# Substitutions in a minibinder against a DUF2288 protein

The target is a DUF2288 domain-containing protein from Gammaproteobacteria.

Target sequence: MTIRTDKENTVSLTDKLNLETARIHWREIERFFAAGKAIFVAPSLDLIAVATVLHEDNAAQLRTWMETSQVNAVTDDQAKEFAETDAELWALVLAPWVLVQPATPA

Starting binder sequence: SEEEALLAQRERNSKLAEELFKEYGIANMSDEEFENFLEDFIENSGLSDEDVAEIVRILKFLYYMAVLEKELNQ

Backbone model:
């Protein structure tokens, strides 16, 4: 298996983001939360769809999700729960953000 | 149980990825150096394809986080 690059890929943005998503423990993300760069994505949403909206700067869609609390900066209460449960999260870097979504939606 | 074995496997892979990231100074690698490290790891690890794929996903995430961290500190 080789590492893909943007120059050599016929892969869409969606496919690239999906391949770059990993199941990560909160302990690896916590410092980005402290810096205000961790974004919570509700389990009901498609993490890649949210990342795409952020990438495309689609403010209208983002505002809708934020108004319904489906996308927001990780709150102190959320971070406390993630830390207490040693949560595993689907995580994706989308500069300047780190997006996180609870890994066990079922 | 099979479920317990799977969870243990995931935890071992997570710990290995974190150890590799620290031991090899991956945070400070160039993109080319990191690509070469991953290719070498994939070819030479001796782990199953599933374990390799999981560890690679974690390493990529950690590397991109380190790159972002450097950009934010400029």
């Amino acid at each position: 298996m080789t590492i893909r690059t943007d120059k050599e890929n016929t892969v869409s943005l969606t496919d690239k983001l999906n391949l770059e998503t990993a199941r990560i423990h909160w302990r690896e993300i916590e410092r980005f939360f402290a810096a205000g760069k961790a974004i919570f994505v509700a389990p009901s949403l498609d993490l890649i769809a949210v990342a795409t909206v952020l990438h495309e700067d689609n403010a209208a869609q983002l505002r809708t999700w934020m108004e319904t609390s489906q996308v927001n900066a990780v709150t102190d209460d959320q971070a406390k729960e993630f830390a207490e449960t040693d949560a595993e999260l689907w995580a994706l870097v989308l500069a300047p953000w780190v997006l996180v979504q609870p890994a066990t939606p079922a | 149980s099979e479920e317990e074995a799977l969870l243990a496997q995931r935890e071992r892979n997570s710990k290995l990825a974190e150890e590799l990231f620290k031991e090899y100074g991956i945070a400070n690698m160039s993109d080319e150096e990191f690509e070469n490290f991953l290719e070498d790891f994939i070819e030479n690890s001796g782990l199953s394809d599933e374990d390799v794929a999981e560890i690679v996903r974690i390493l990529k995430f950690l590397y991109y986080m380190a790159v972002l961290e450097k950009e934010l500190n400029q």

All structures and all changes in binding described here come from computation, not from measurement.

## 1. E18→D + F61→L

With E18→D + F61→L in the binder, computed binding goes up sharply. In helix 3, L61 keeps the phenylalanine's contacts with target I24, A91 and L92, trading V93 and V98 for A22. Binder M65 now reaches target I24 and I29, suggesting that a smaller neighbour lets the helix settle better. In helix 1, D18 loses a salt bridge to target R27. The two effects cannot be separated, and the mutant becomes the parent sequence.

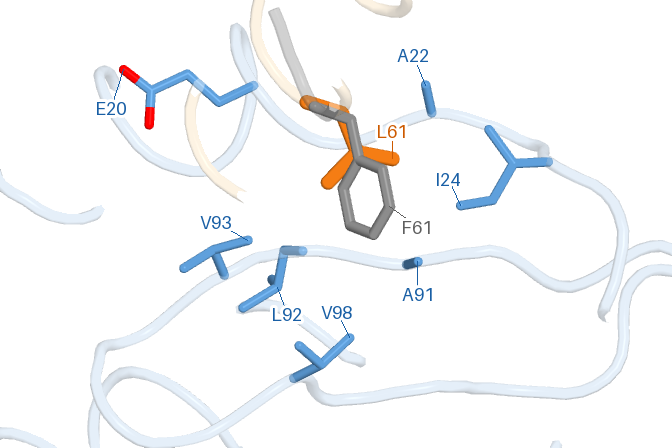
F61→L beside target A22, I24, A91 and L92, with the old side chain gray, the new one orange and target residues blue. Dashes in these pictures mark polar contacts in a single prediction; only those that persist from model to model count as bonds in the text.

## 2. K60→Y + E69→M

The K60→Y + E69→M mutant ranks far worse than the parent sequence. Binder K60 rests against target E20, whereas the tyrosine finds no stable partner. M69 still touches target R31 and F32 but cannot form the glutamate's salt bridge to R31. Both positions give up a complementary charge without gaining a contact, which may explain the decline.

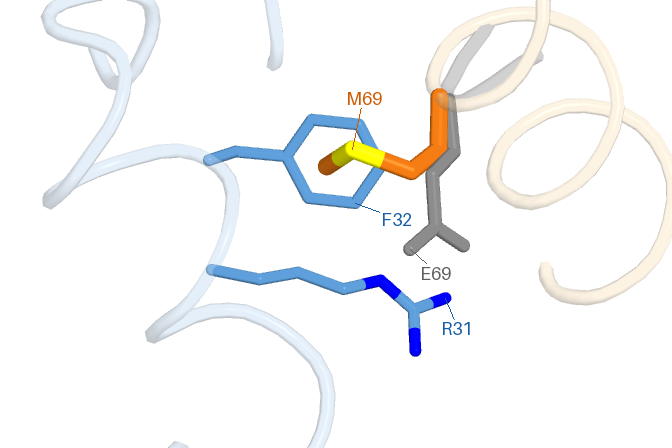
E69→M beside target R31 and F32.

## 3. E11→Q + L61→W

E11→Q + L61→W gives a much poorer predicted binder, with no reliable placement on the target. In the parent sequence, E11 lies near the like charge of target E88, and L61 fits among target A22, I24, A91 and L92. Tryptophan is plausibly too bulky for that hydrophobic site, although the glutamine may contribute.

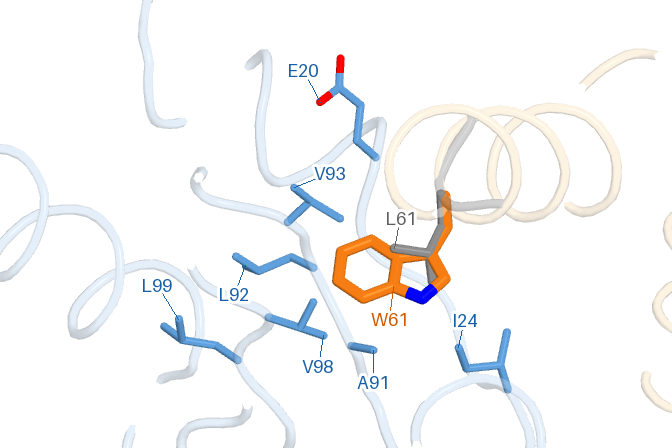
L61→W overlaid on the parent pose, among target I24, A91, L92 and V93.

## 4. E3→P + R57→F

Computed binding falls steeply with E3→P + R57→F, and the modelled complex is uncertain. Binder E3 only grazes target A106, but R57 hydrogen-bonds to the backbone of target N18 and touches L19. A phenylalanine side chain cannot donate that bond, and proline may also disturb the start of helix 1.

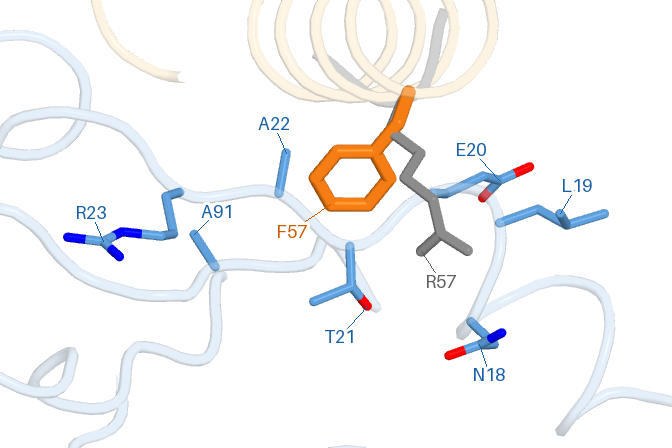
R57→F overlaid on the parent pose, near target N18, L19, T21 and A22.

## 5. E69→L + L72→W

The mutant carrying E69→L + L72→W ranks far worse and has no dependable pose. Leucine removes the charge that pairs with target R31, while tryptophan adds a large ring where binder L72 meets target F32 and K37. The lost salt bridge, crowding or both could be responsible.

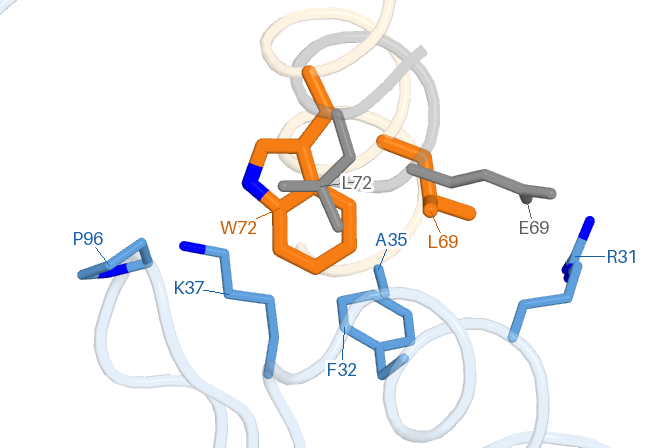
E69→L + L72→W with target R31, F32, A35, K37 and P96.

## 6. Y64→R + M65→R

Y64→R + M65→R lowers computed binding greatly, leaving the binder's position unresolved. In the parent sequence, Y64 lies against target E20 and V93, and M65 sits among target I24, I29, F32 and V93. The second site is wholly hydrophobic, so the charge at position 65 is the likelier problem.

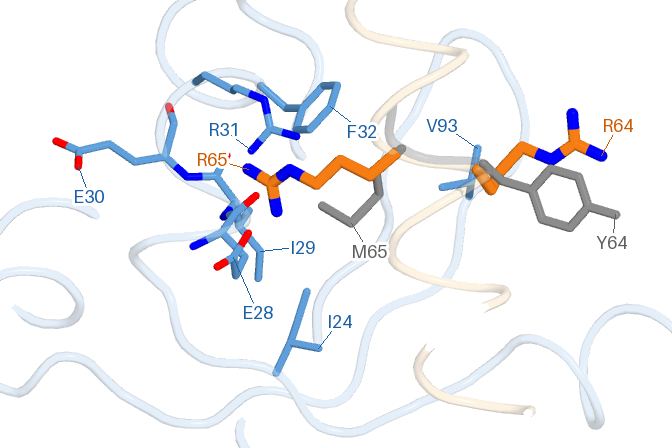
Y64→R + M65→R overlaid on the parent pose, near target I24, I29, F32 and V93.

## 7. M65→V + L72→K

The M65→V + L72→K mutant is a far poorer predicted binder, again without a trustworthy pose. Valine is shorter than methionine and less suited to a helix, so it probably cannot fill the site around target I24, I29 and F32. Lysine would also bring a positive charge to where binder L72 touches target K37.

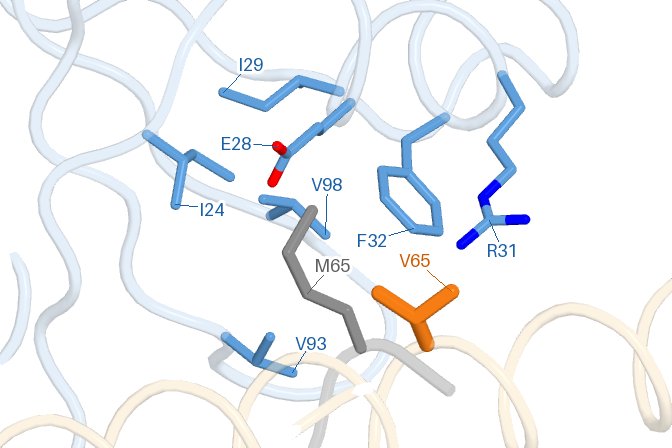
M65→V among target I24, I29, F32 and V93.

## 8. L7→T + E69→W

L7→T + E69→W leaves computed binding essentially unchanged, and the parent sequence stays. Binder T7 loses a marginal contact with target A106. W69 gives up the salt bridge but still lies against target R31 and F32 and extends to A35, while binder D18 pairs with target R27. These gains may offset the missing charge.

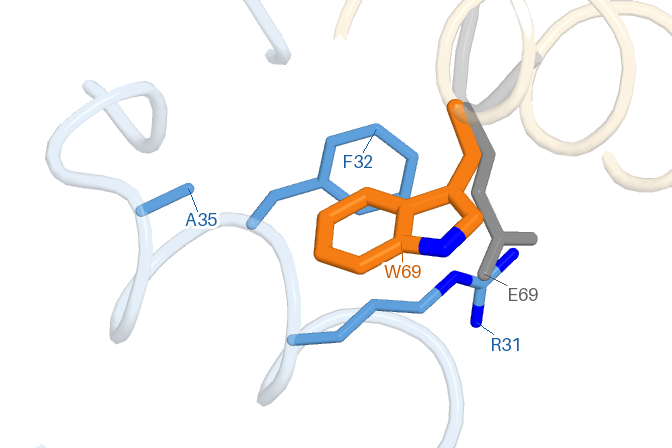
E69→W beside target R31, F32 and A35.

## 9. L7→A + K60→R

The L7→A + K60→R mutant ranks better and becomes the parent sequence. Binder A7 no longer brushes target A106, and R60 only skims target L19 and E20, where lysine rested against E20. Elsewhere, binder R10 gains contact with target R23, and binder R57 loses target L19. Arginine preserves a positive charge near the target's glutamate, but the contacts do not clearly explain the gain.

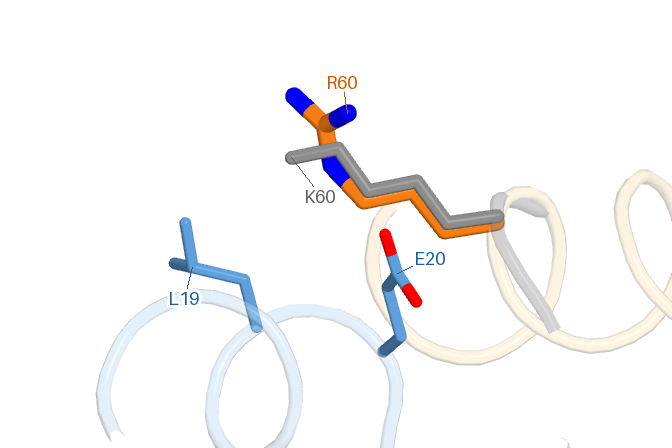
K60→R beside target L19 and E20.

## 10. E11→N + L62→A

With E11→N + L62→A, computed binding drops sharply and the binder docks differently. In the current parent sequence, E11 hydrogen-bonds to target H25, whereas the shorter asparagine holds no consistent contact. Binder position 62 moves from target E28 to W97. The lost hydrogen bond may matter, but the rearrangement obscures each substitution's role.

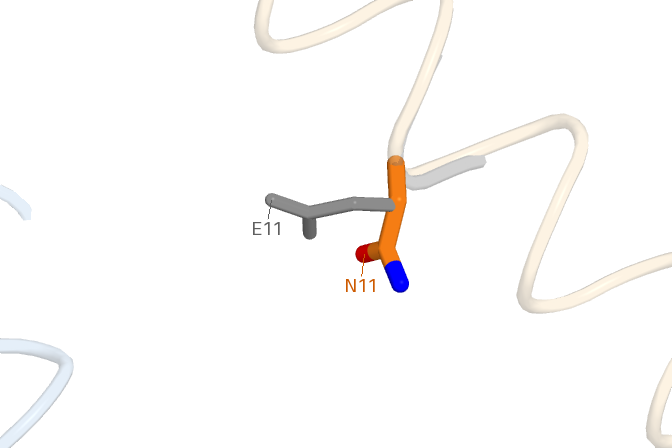
E11→N, with the parent binder overlaid on the new pose and no target residue near enough to draw.

## 11. D18→E + Y64→R

D18→E + Y64→R yields a better predicted binder, and both substitutions are carried forward. The restored E18 keeps the salt bridge to target R27 that D18 makes in this parent, and adds contact with target E28. R64 touches target E20 and V93 as tyrosine did, and its charge may complement E20 despite the nearby target K16. Binder I58 also gains target A22. That R64 is accepted here points to M65→R as the harmful substitution in mutant 6.

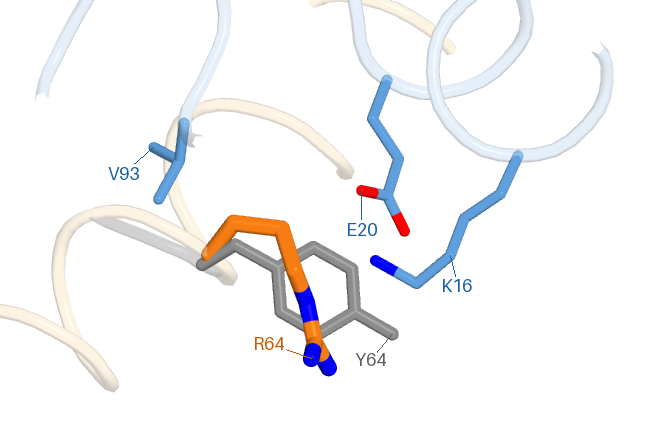
Y64→R beside target K16, E20 and V93.

## 12. E3→Y + E69→S

The E3→Y + E69→S mutant ranks far below the new parent sequence. Binder Y3 loses only a faint contact with target A106. S69 still touches target F32 but loses both the packing and the salt bridge with target R31, which makes the small, neutral serine the more probable cause.

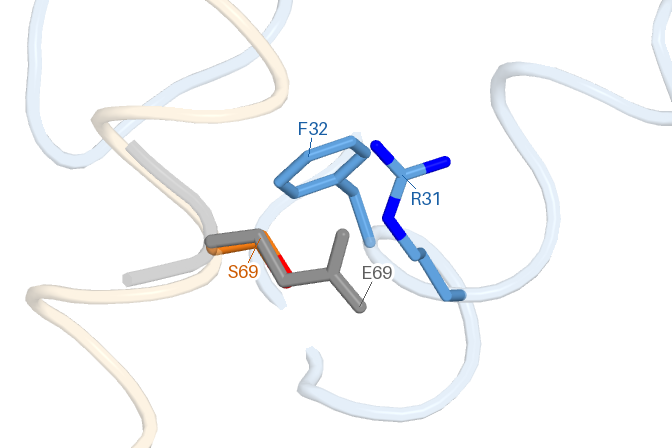
E69→S beside target R31 and F32.

## 13. R10→V + E69→F

R10→V + E69→F sends computed binding far down and changes the pose. Binder V10 lacks the arginine's contact with target R23, and F69 lies against target M66 and W97 instead of R31 and F32. Those new hydrophobic contacts apparently do not make up for the original arrangement.

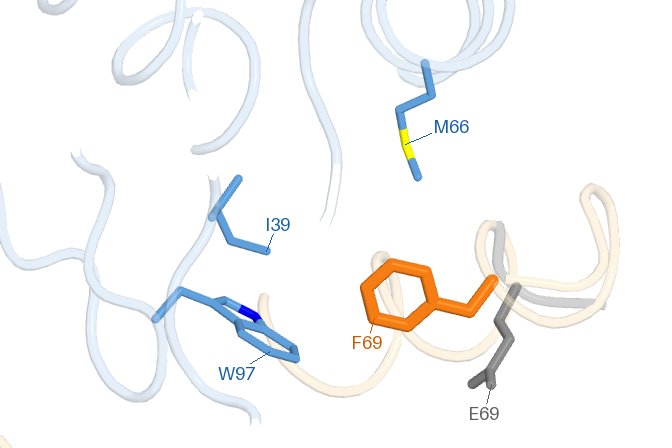
E69→F near target I39, M66 and W97, with the parent binder overlaid on the new pose.

## 14. R10→N + L68→F

The R10→N + L68→F mutant ranks worse. Binder F68 retains the leucine's contacts with target F32, V93, A95 and P96 and adds K37 and V98, while binder N10 almost loses touch with target R23. The ring may fit less comfortably despite its wider reach, or the loss at position 10 may outweigh it.

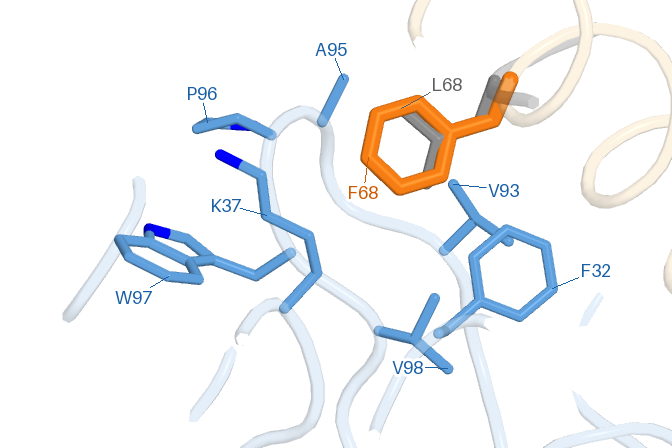
L68→F among target F32, K37, V93, A95, P96 and V98.

## 15. E18→D + E69→D

Computed binding holds about level with E18→D + E69→D, and neither substitution is kept. Binder D18 loses its salt bridge to target R27 and its packing against E28. D69 no longer lies along target R31 but retains that salt bridge and the contact with F32, suggesting that a shorter acid suffices here.

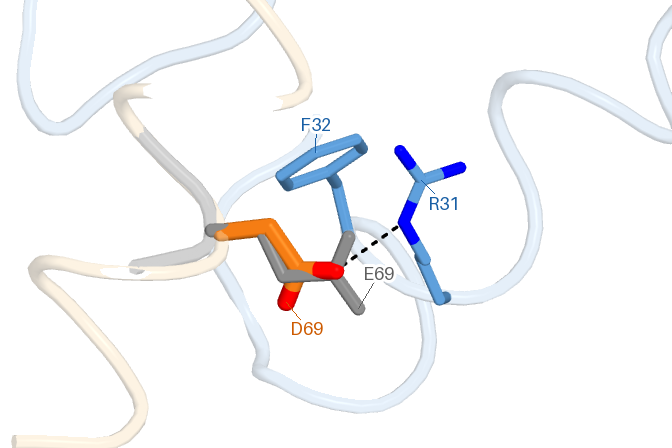
E69→D beside target R31 and F32.

## 16. R64→L + E69→Q

R64→L + E69→Q makes a much poorer predicted binder. L64 still meets target E20 and V93, and Q69 still meets target R31 and F32, but the salt bridge is gone. Binder I58 and R60 also lose target A22 and L19, respectively. With packing at the substituted sites preserved, removal of the charges is a plausible explanation.

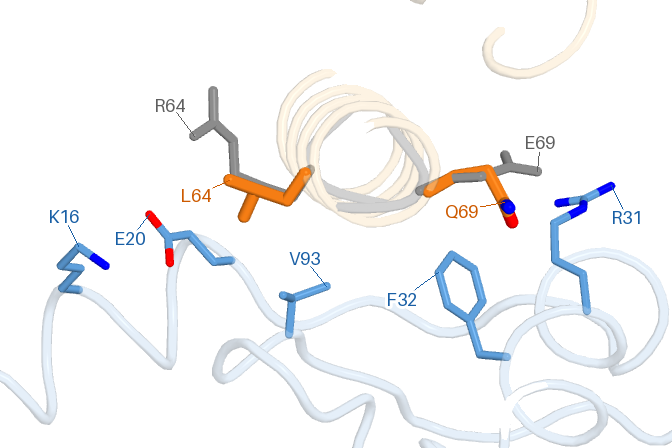
R64→L + E69→Q with target K16, E20, R31, F32 and V93.

## 17. L61→P + L62→S

The L61→P + L62→S mutant ranks far worse and adopts another pose. Binder position 61 leaves the site around target I24 and A91, and position 62 leaves target E28. Both now merely brush target W97, with P61 also grazing target L54. Proline probably distorts helix 3 while removing a central hydrophobic side chain.

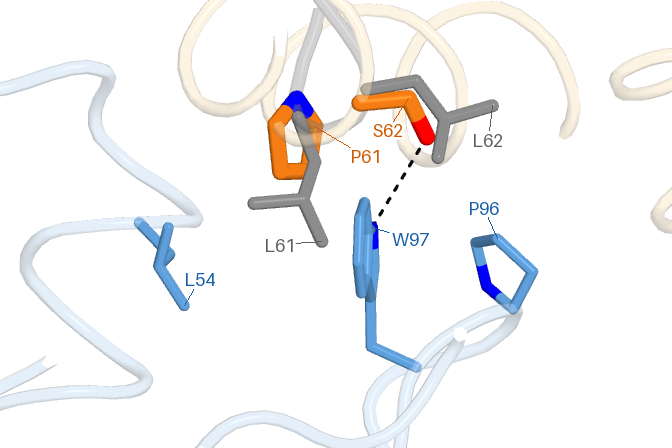
L61→P + L62→S near target L54, P96 and W97, with the parent binder overlaid on the new pose.

## 18. E18→K + L62→D

E18→K + L62→D ranks about the same as the parent sequence, which is retained. Binder K18 forms a salt bridge with target E28 in place of the glutamate's bridge to R27. D62 puts a like charge beside target E28, where leucine had packed, and binder I58 and M65 lose target A22 and I29, respectively. The new ion pair may balance these costs.

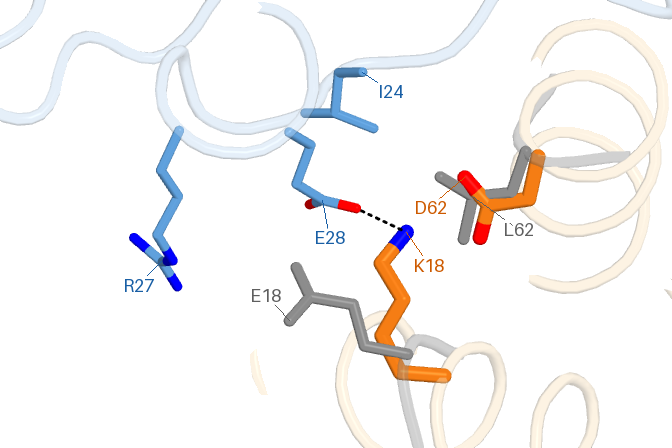
E18→K + L62→D beside target I24, R27 and E28.

## Best-ranked design and target preferences

Mutant 11 is the best design overall and ranks far above the start. It carries L7→A + K60→R + F61→L + Y64→R, with position 18 back at glutamate.

Final binder sequence: SEEEALAAQRERNSKLAEELFKEYGIANMSDEEFENFLEDFIENSGLSDEDVAEIVRILRLLYRMAVLEKELNQ

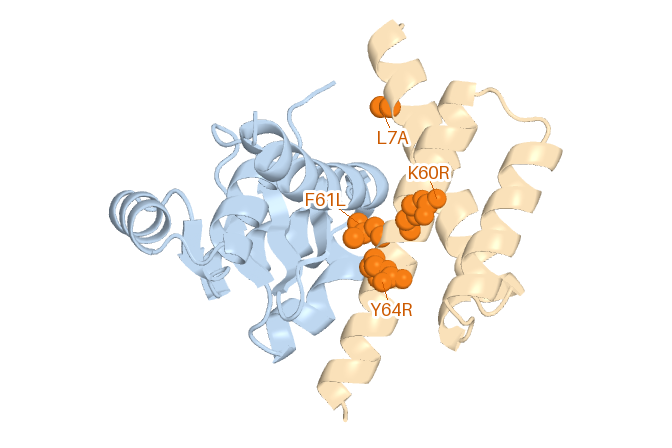
The final complex, with the target pale blue, the binder pale orange and side chains that differ from the start as orange spheres.

The predictions favor a hydrophobic face on binder helix 3, built from medium-sized side chains. L61 sits against target A22, I24, A91 and L92, M65 reaches target I24, I29, F32 and V93, and L68 and L72 gather around target F32. Because the substitutions come in pairs, preferences at single positions remain inferences.

Around that face, the favored design has R57 bonding to the backbone of target N18 and T21, arginines at 60 and 64 beside target E20, and an acid at 69 paired with target R31. Of the neutral residues tried at 69, only tryptophan appears in a mutant that holds its rank. In helix 1, R10 touches target R23 and E11 hydrogen-bonds to target H25, while position 18 accepts either charge in the combinations tried.

The predictions argue against aromatic bulk or proline at binder position 61, a charged or short branched residue at 65, and tryptophan or lysine at 72. They also disfavor giving up the hydrogen bonding at 57, or the salt bridge at 69 without compensating contacts.